Student: The target is the antitoxin Xre/MbcA/ParS-like toxin-binding domain-containing protein from Gammaproteobacteria, possibly just one domain: MQLNPKRADATQVVNKATLKAAQYLQLTQKELSQIVGVSTPQVSRLFNSGTLCINQNTKEWECALLFLRLIRSLEGIVGEDPHQAREWLYSYNHHLAEKPIEMIKNIPGLNEVVSYLDAMRGQG

The starting binder is an antibody Fv: VH: QVQLKESGPGLVAPSQSLSITCTVSGFSLTSSSVSWIRQPPGKGLEWLGVISPLGRTRYNSAFLSRLSISKDNSKSQVFLKMNSLQTDDTAIYYCVRERFGPLDVWGAGTTVTVSS VL: DVLMTQTPLSLPVSLGDQASISCRSSQSLVRPNFPTFLEWYLQKPGQSPQLLIYKASNRFSGVPDRFSGSGSGTDFTLKINRVEAEDLGLYYCFQSSYSPFTFGGGTKLEIK

This is the structural model for those sequences.
């Protein structure tokens, strides 16, 4: 049975967007592996050859969607400036009491940072 | 409408523990943080701590060893517990909706007196 | 800890006067890529505090336009253009740029 073309397109879109977001922030392959929950070899193949490693209906898919939402919300606050976005991610955040880059390496922390950014965008 | 209501013991003996319940309505504890603030008699406001929508807590370091904040989302309740009370812990205690900085809706406060 | 120093401690006024309250932080509240988390609150006699100004200069919903906030860095000001009787009470500044979050000591706005 052939895959639905729209679903295959969605898988490509999420993998490509995740790769582009990681490159935008200049994340290491190890950092992306920890954020999304895919292995370091899978991340390396995504970076080097475009081999898709994030499949629908997985934990890794949900982490990737949260990571992409994080980037979109962060850009709403700091603008489309990769240096400012990266500096925010690596700076200690007093509301979160941690560096966001460390928090987003597990599911509870990733959810909390997304919630924080969404609330910051909605203030006012 | 958004409301927060504190319910506490009123009078507590020194060295005992304080428990205050904050009941919220008009918003979900999964969408907003709740902070605890106190005001000793004739003095200013003091931030005690906060609980986030996902249940992460942050405390003023002056209270870290004896303060805990928890919640029950399904009951719309936030709980403050403070151990080893002394007379200088006498204050009005407020629970407040925090929007990651701004404290936009305050409870009426509950007075706690620590006296032997 | 960030110390928030308010001046004056007491501000006697006549109704209709312009009032100005200063708040100074012991370190800059400006952080790269963050709003300046400086708020102003009014506590009327017998009431809980209420939010007036957030992010240094934005009026909260329902706050009359005679209230304005300004400043950045370490120096912040709340101005009341024409004081009314309902404006009397204790004013507090509050910072949440650095944990622990801290209030100023308060300024009492009162009739001469």
């Amino acid at each position: 049975m052939q895959l639905n073309p729209k679903r295959a397109d969605a898988t490509q879109v999420v993998n490509k967007a995740t790769l582009k977001a990681a490159q935008y922030l200049q994340l290491t392959q190890k950092e992306l592996s920890q954020i999304v929950g895919v292995s370091t070899p899978q991340v390396s193949r995504l970076f080097n050859s475009g081999t898709l490693c994030i499949n629908q209906n997985t934990k890794e898919w949900e982490c990737a969607l949260l990571f992409l939402r994080l980037i979109r919300s962060l850009e709403g606050i700091v603008g489309e400036d990769p240096h400012q976005a990266r500096e925010w991610l690596y700076s200690y955040n007093h509301h979160l009491a941690e560096k966001p880059i460390e928090m987003i390496k597990n599911i509870p922390g990733l959810n909390e940072v997304v919630s924080y950014l969404d609330a910051m965008r909605g203030q006012g | 409408q958004v409301q927060l209501k504190e319910s506490g013991p009123g009078l507590v003996a020194p060295s005992q523990s304080l428990s205050i319940t904050c009941t919220v309505s008009g918003f979900s504890l999964t969408s907003s943080s709740v902070s605890w603030i106190r005001q000793p008699p004739g003095k200013g406001l003091e931030w005690l701590g906060v609980i986030s929508p996902l249940g992460r807590t942050r405390y003023n370091s002056a209270f870290l060893s004896r303060l805990s904040i928890s919640k029950d989302n399904s009951k719309s309740q936030v709980f403050l517990k403070m151990n080893s009370l002394q007379t200088d812990d006498t204050a009005i205690y407020y629970c407040v909706r925090e929007r990651f900085g701004p404290l936009d809706v305050w409870g009426a406060g509950t007075t706690v007196t620590v006296s032997s | 800890d960030v110390l928030m120093t308010q001046t004056p401690l007491s501000l006697p006024v006549s109704l209709g006067d312009q009032a100005s309250i200063s708040c100074r932080s012991s370190q800059s509240l400006v952080r790269p890529n963050f709003p300046t988390f400086l708020e102003w609150y009014l506590q009327k006699p017998g009431q809980s505090p209420q939010l007036l100004i957030y992010k240094a200069s934005n009026r909260f919903s329902g706050v009359p336009d005679r209230f304005s906030g300004s400043g950045s860095g370490t120096d912040f000001t709340l101005k009341i253009n024409r004081v009314e009787a309902e404006d009397l009470g204790l004013y507090y500044c509050f910072q949440s740029s650095y944990s622990p979050f801290t209030f100023g000591g308060g300024t009492k706005l009162e009739i001469k």

How does it sit?

Tutor: All structures and binding changes here are computed rather than measured. Numbering is sequential along each chain, and binder residues are marked VH or VL. In CDR-H2, VH Arg56 forms a salt bridge with target Glu112. In CDR-H3, VH Phe100 rests against target Tyr116 and Ala119, on a helix. VL Phe34 meets target Trp88, VL Phe37 spans target His95 and Met120, and CDR-L3 holds the target loop at His94 and His95.

Student: How do VL Pro35Asp and VL Tyr98Asn together affect recognition of the target?

Tutor: Predicted recognition improves, making this design the incumbent, the one later changes build on. VL Asp35 gives up proline's contact with target Met120, and VL Asn98 only grazes target His94, where tyrosine packs. Elsewhere, CDR-H2 loses hydrogen bonds, but the VH Phe100 backbone gains one to target His95, and VL Asn33 reaches target Trp88. That resettling may explain the gain, though neither change can be credited alone.

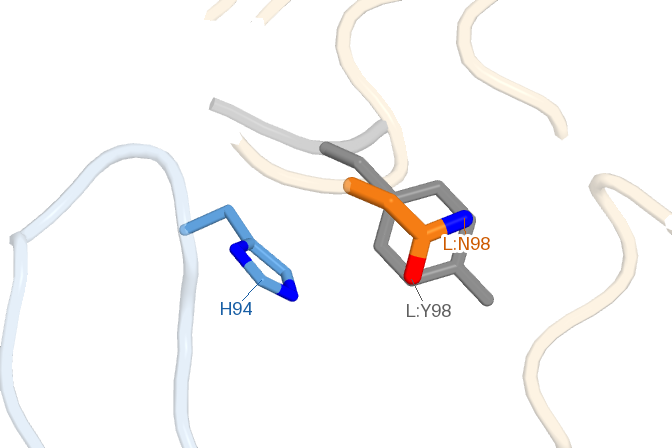
VL Tyr98Asn beside target His94, with the old side chain gray, the new one orange and target residues blue. Only one of the repeated predictions is pictured each time, with dashes for its possible hydrogen bonds; the text goes by what most predictions agree on, which may be fewer bonds.

Student: True or false: relative to the incumbent, VH Gly101Leu would favor binding.

Tutor: False; it is predicted to disfavor binding strongly. The glycine just brushes target His95, and with leucine the binder cannot be placed reliably. CDR-H3 may need glycine's small size or backbone freedom.

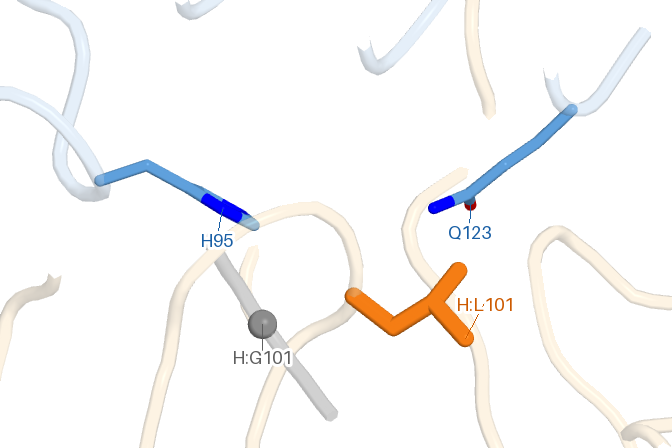
VH Gly101Leu with target His95 and Gln123.

Student: Is VL Phe37Met likely to strengthen binding?

Tutor: No, it is expected to weaken it greatly. The ring lies against target His95 and Met120, whereas methionine yields no dependable arrangement. Both side chains are hydrophobic, so the flat, rigid shape probably matters.

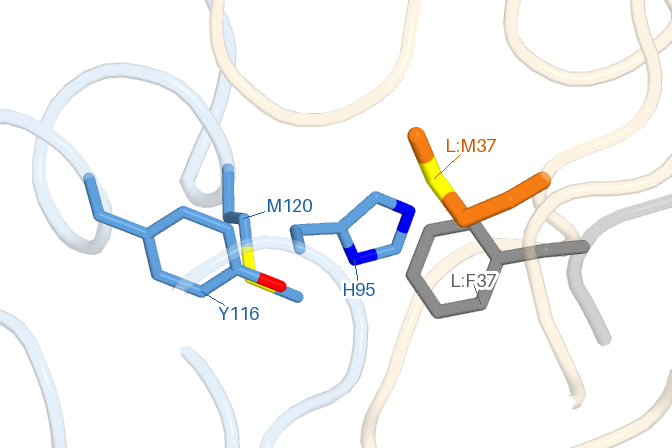
VL Phe37Met with target His95, Tyr116 and Met120.

Student: Give me a call on VL Asn33Asp: keep, cut, or indifferent?

Tutor: Cut; modelled binding worsens. Asparagine hydrogen-bonds to the backbone of target Gln84 and leans on target Trp88. With aspartate, the binder's placement is uncertain. Trading a hydrogen-bond donor for a negative charge may suit this patch poorly.

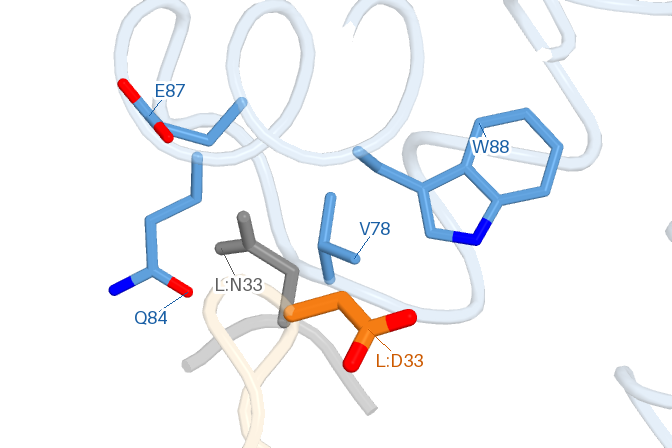
VL Asn33Asp with target Val78, Gln84, Glu87 and Trp88.

Student: What does VH Arg56Asp do to recognition?

Tutor: Predicted recognition suffers badly. Arginine touches target Met103 and pairs with target Glu112, while aspartate gives no trustworthy complex. Reversing the charge plausibly turns attraction into repulsion.

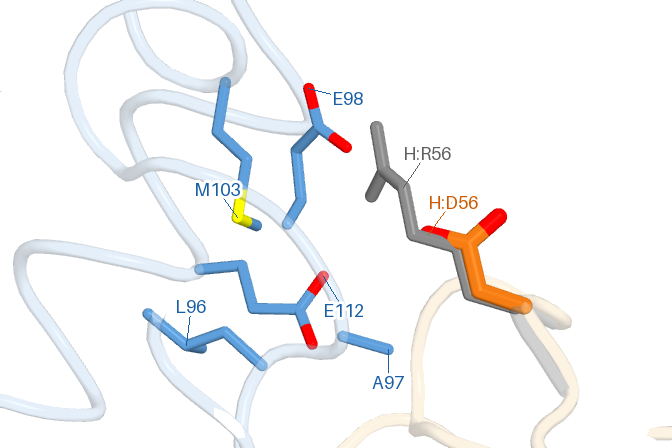
VH Arg56Asp laid onto the earlier design's pose, with target Glu98, Met103 and Glu112.

Student: True or false: VH Phe100Gly would favor binding.

Tutor: False; computed binding weakens. Glycine removes the ring covering target Tyr116 and Ala119, and no clear binding geometry emerges. Lost packing and a floppier loop could both contribute.

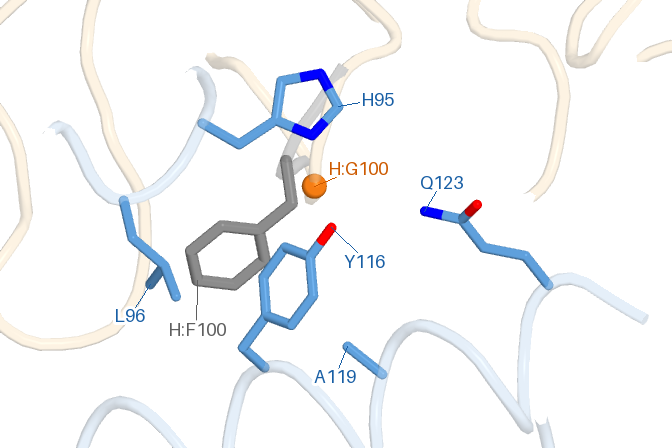
VH Phe100Gly laid onto the earlier design's pose, with target His95, Tyr116 and Ala119.

Student: Are VL Phe34Leu and VL Tyr54Ile together likely to strengthen binding?

Tutor: No, they are predicted to weaken it. VL Leu34 keeps the contact with target Trp88 but drops target Asn93. In the framework, VL Ile54 loses tyrosine's packing and hydrogen bond with target Gln123. Both replacements have less reach, and either could be responsible.

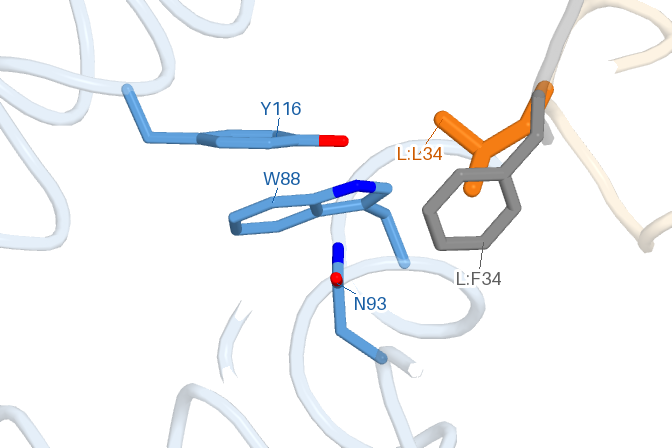
VL Phe34Leu with target Trp88, Asn93 and Tyr116.

Student: Keep, cut, or indifferent on VH Ser52Thr?

Tutor: Keep; predicted binding improves greatly, and this becomes the incumbent. Serine skims target Glu112, whereas threonine lightly meets the target loop at His95, Leu96 and Ala97. VH Arg56 switches its salt bridge from target Glu112 to Glu98, VH Phe100 adds target Ser115, and VL Phe34 adds target Ile77. Threonine's own faint contacts hardly explain so large a gain; its extra methyl may shift how the binder sits.

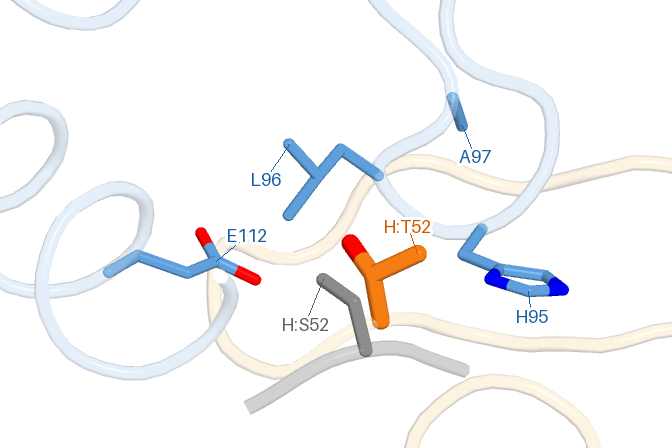
VH Ser52Thr with target His95, Leu96, Ala97 and Glu112.

Student: Help me understand how VH Leu54Gly with VL Asn33Thr affects recognition.

Tutor: Modelled recognition looks essentially the same, so the incumbent stays. VH Gly54 trades leucine's packing against target Pro108 for a backbone hydrogen bond to target Glu112. VL Thr33 meets target Trp88 instead of Val78, and VH Arg56 returns to target Glu112. The gains and losses seem to cancel.

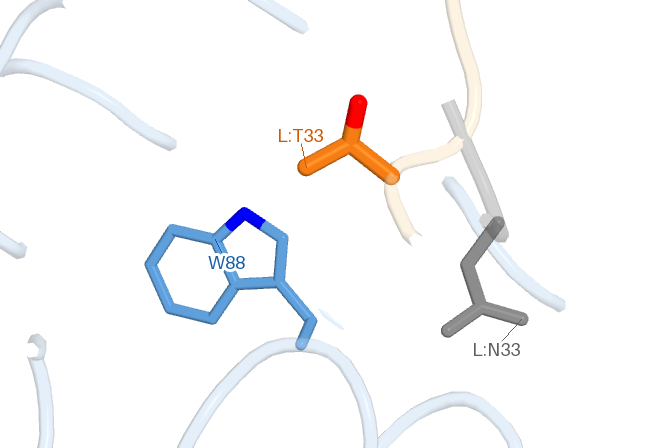
VL Asn33Thr beside target Trp88, with the old binder laid onto the new pose.

Student: True or false: combining VH Arg56Asp and VH Phe100Gly would favor binding on this incumbent.

Tutor: False; predicted binding falls sharply. The arginine paired with target Glu98 goes, as does the ring against target Ser115, Tyr116 and Ala119. The resulting complex is too uncertain to read, consistent with removing important anchors.

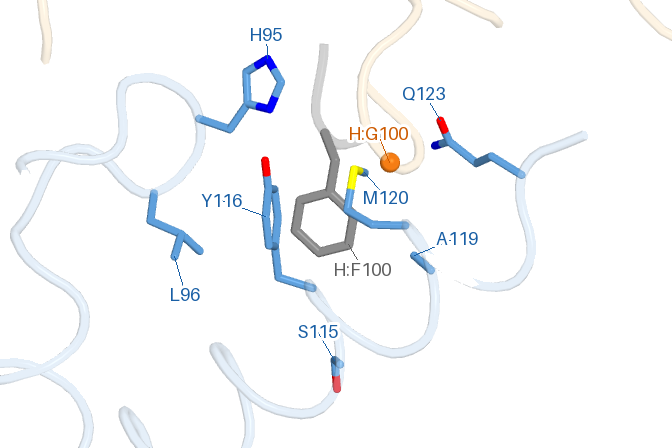
VH Phe100Gly laid onto the earlier design's pose, with target Ser115, Tyr116 and Ala119.

Student: Is VH Phe100Gln with VL Tyr54Gln likely to strengthen binding?

Tutor: No, expected binding is far weaker. The binder sits differently, with VH Gln100 hydrogen-bonding to target His95 instead of covering the helix. VL Gln54 loses tyrosine's glancing contact with target Gln123. I suspect the missing VH ring, but this pair cannot isolate it.

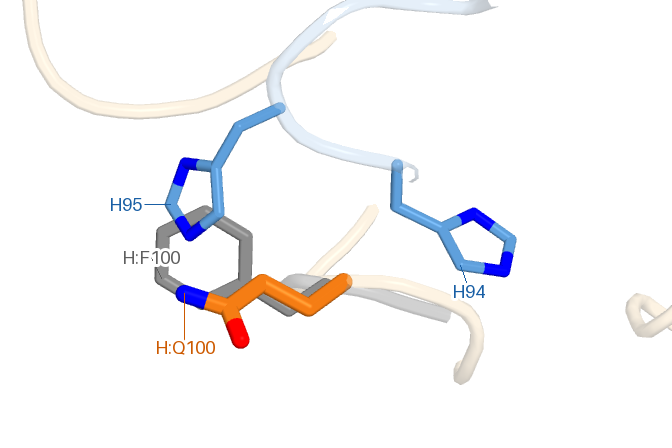
VH Phe100Gln beside target His94 and His95, with the old binder laid onto the new pose.

Student: What is your call on VH Phe100Tyr?

Tutor: Keep; computed binding improves, giving a new incumbent. Tyrosine retains the packing against target Ser115, Tyr116 and Ala119 and extends it to target His95 and Met120. It also hydrogen-bonds to target Glu112 and the backbone of target Tyr116. Adding a hydroxyl while preserving the ring apparently outweighs VL Lys55 letting go of target Gln123.

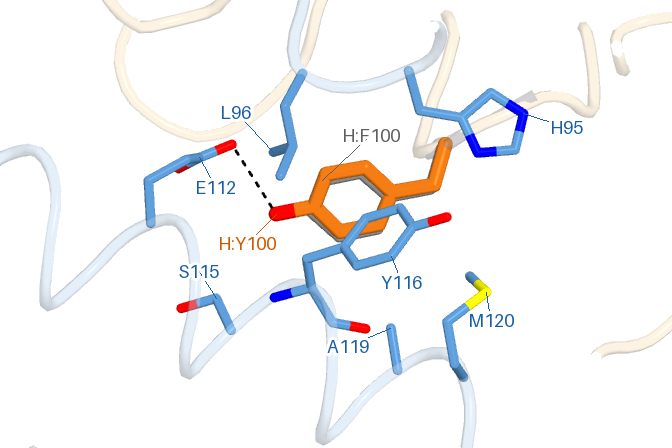
VH Phe100Tyr with target His95, Glu112, Ser115, Tyr116, Ala119 and Met120.

Student: How does VH Gly101Leu affect recognition beside that tyrosine?

Tutor: Predicted recognition suffers. Where glycine grazes target His95, leucine reaches target Met120 and Gln123. However, VL Phe34 loses target Ile77 and Met120, and VL Asn33 also leaves target Ile77. The added bulk seems to make contacts at CDR-L1's expense.

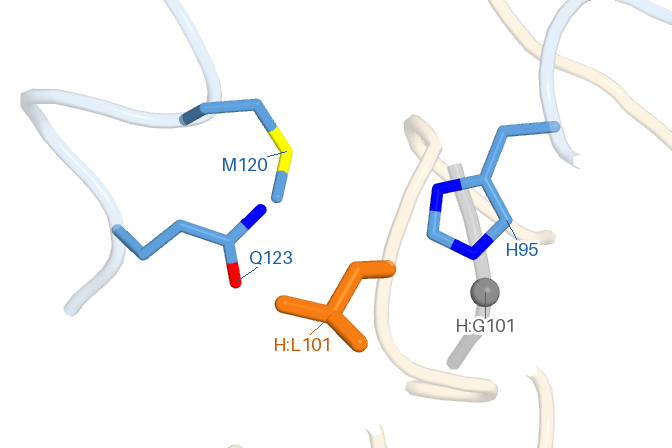
VH Gly101Leu with target His95, Met120 and Gln123.

Student: True or false: VL Ser96Leu plus VL Phe101Arg would favor binding.

Tutor: False; the pair is predicted to disfavor it. VL Leu96 replaces a backbone hydrogen bond to target His95 with packing, while VL Arg101 replaces packing against target His94 with a hydrogen bond to its backbone. VH Arg56 also loses its salt bridge, and VH Tyr100 its bond to target Glu112, so the cost may spread across the interface.

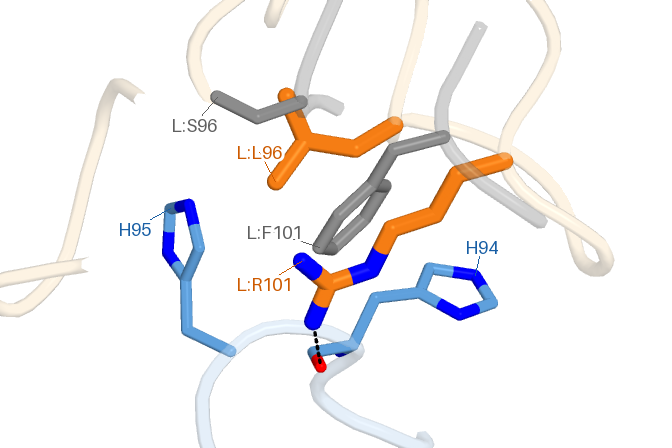
VL Phe101Arg and VL Ser96Leu with target His94 and His95.

Student: Is VH Arg58Asn likely to strengthen binding?

Tutor: No, it is predicted to be about neutral, and the incumbent stands. Asparagine preserves the hydrogen bond to target Tyr92 but sheds packing against target Tyr92 and Ala97, suggesting that this packing adds little.

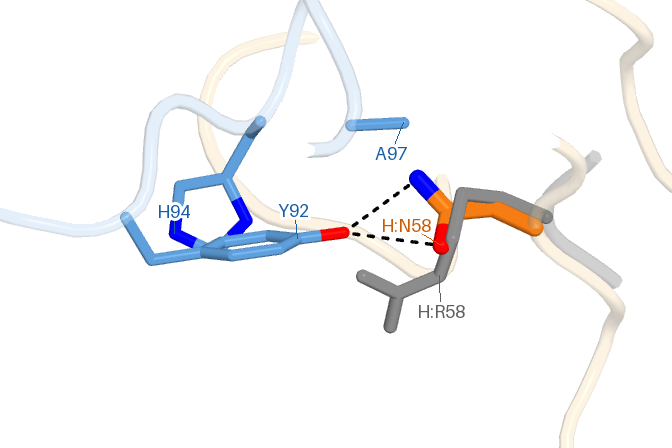
VH Arg58Asn with target Tyr92, His94 and Ala97.

Student: Which design is best overall?

Tutor: The one carrying VH Ser52Thr, VH Phe100Tyr, VL Pro35Asp and VL Tyr98Asn: VH: QVQLKESGPGLVAPSQSLSITCTVSGFSLTSSSVSWIRQPPGKGLEWLGVITPLGRTRYNSAFLSRLSISKDNSKSQVFLKMNSLQTDDTAIYYCVRERYGPLDVWGAGTTVTVSS VL: DVLMTQTPLSLPVSLGDQASISCRSSQSLVRPNFDTFLEWYLQKPGQSPQLLIYKASNRFSGVPDRFSGSGSGTDFTLKINRVEAEDLGLYYCFQSSNSPFTFGGGTKLEIK

Its interface is modelled with confidence, and its predicted binding is far better than the starting design's.

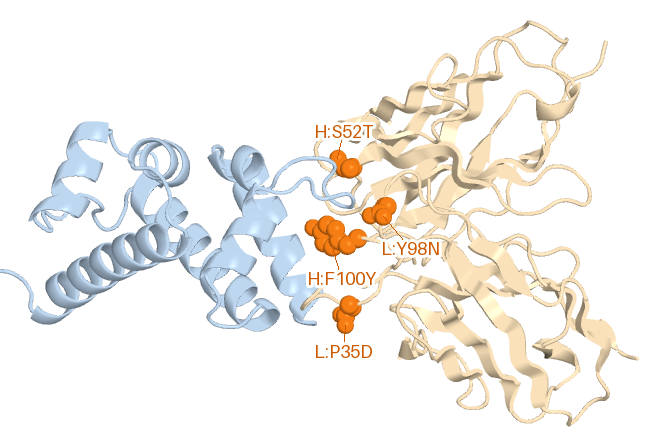
The whole final complex, with the target pale blue, the binder pale orange and side chains that differ from the start as orange spheres.

Student: So what does this target want from a binder?

Tutor: The predictions favor an aromatic ring at VH 100 against the target helix around Tyr116, preferably tyrosine, which also bonds to target Glu112. They favor arginine at VH 56 to pair with target Glu98 or Glu112, threonine at VH 52 and glycine at VH 101. Phenylalanine suits VL 37, spanning target His95 and Met120, and a neutral polar side chain suits VL 33.

Paired changes suggest, less firmly, keeping VL Phe34 against target Trp88, and VL Ser96 and VL Phe101 against the target's His94 and His95 loop. VH 58 accepts arginine or asparagine. The predictions argue against aspartate at VH 56 or VL 33, bulk at VH 101, and removing the ring at VH 100 or VL 37.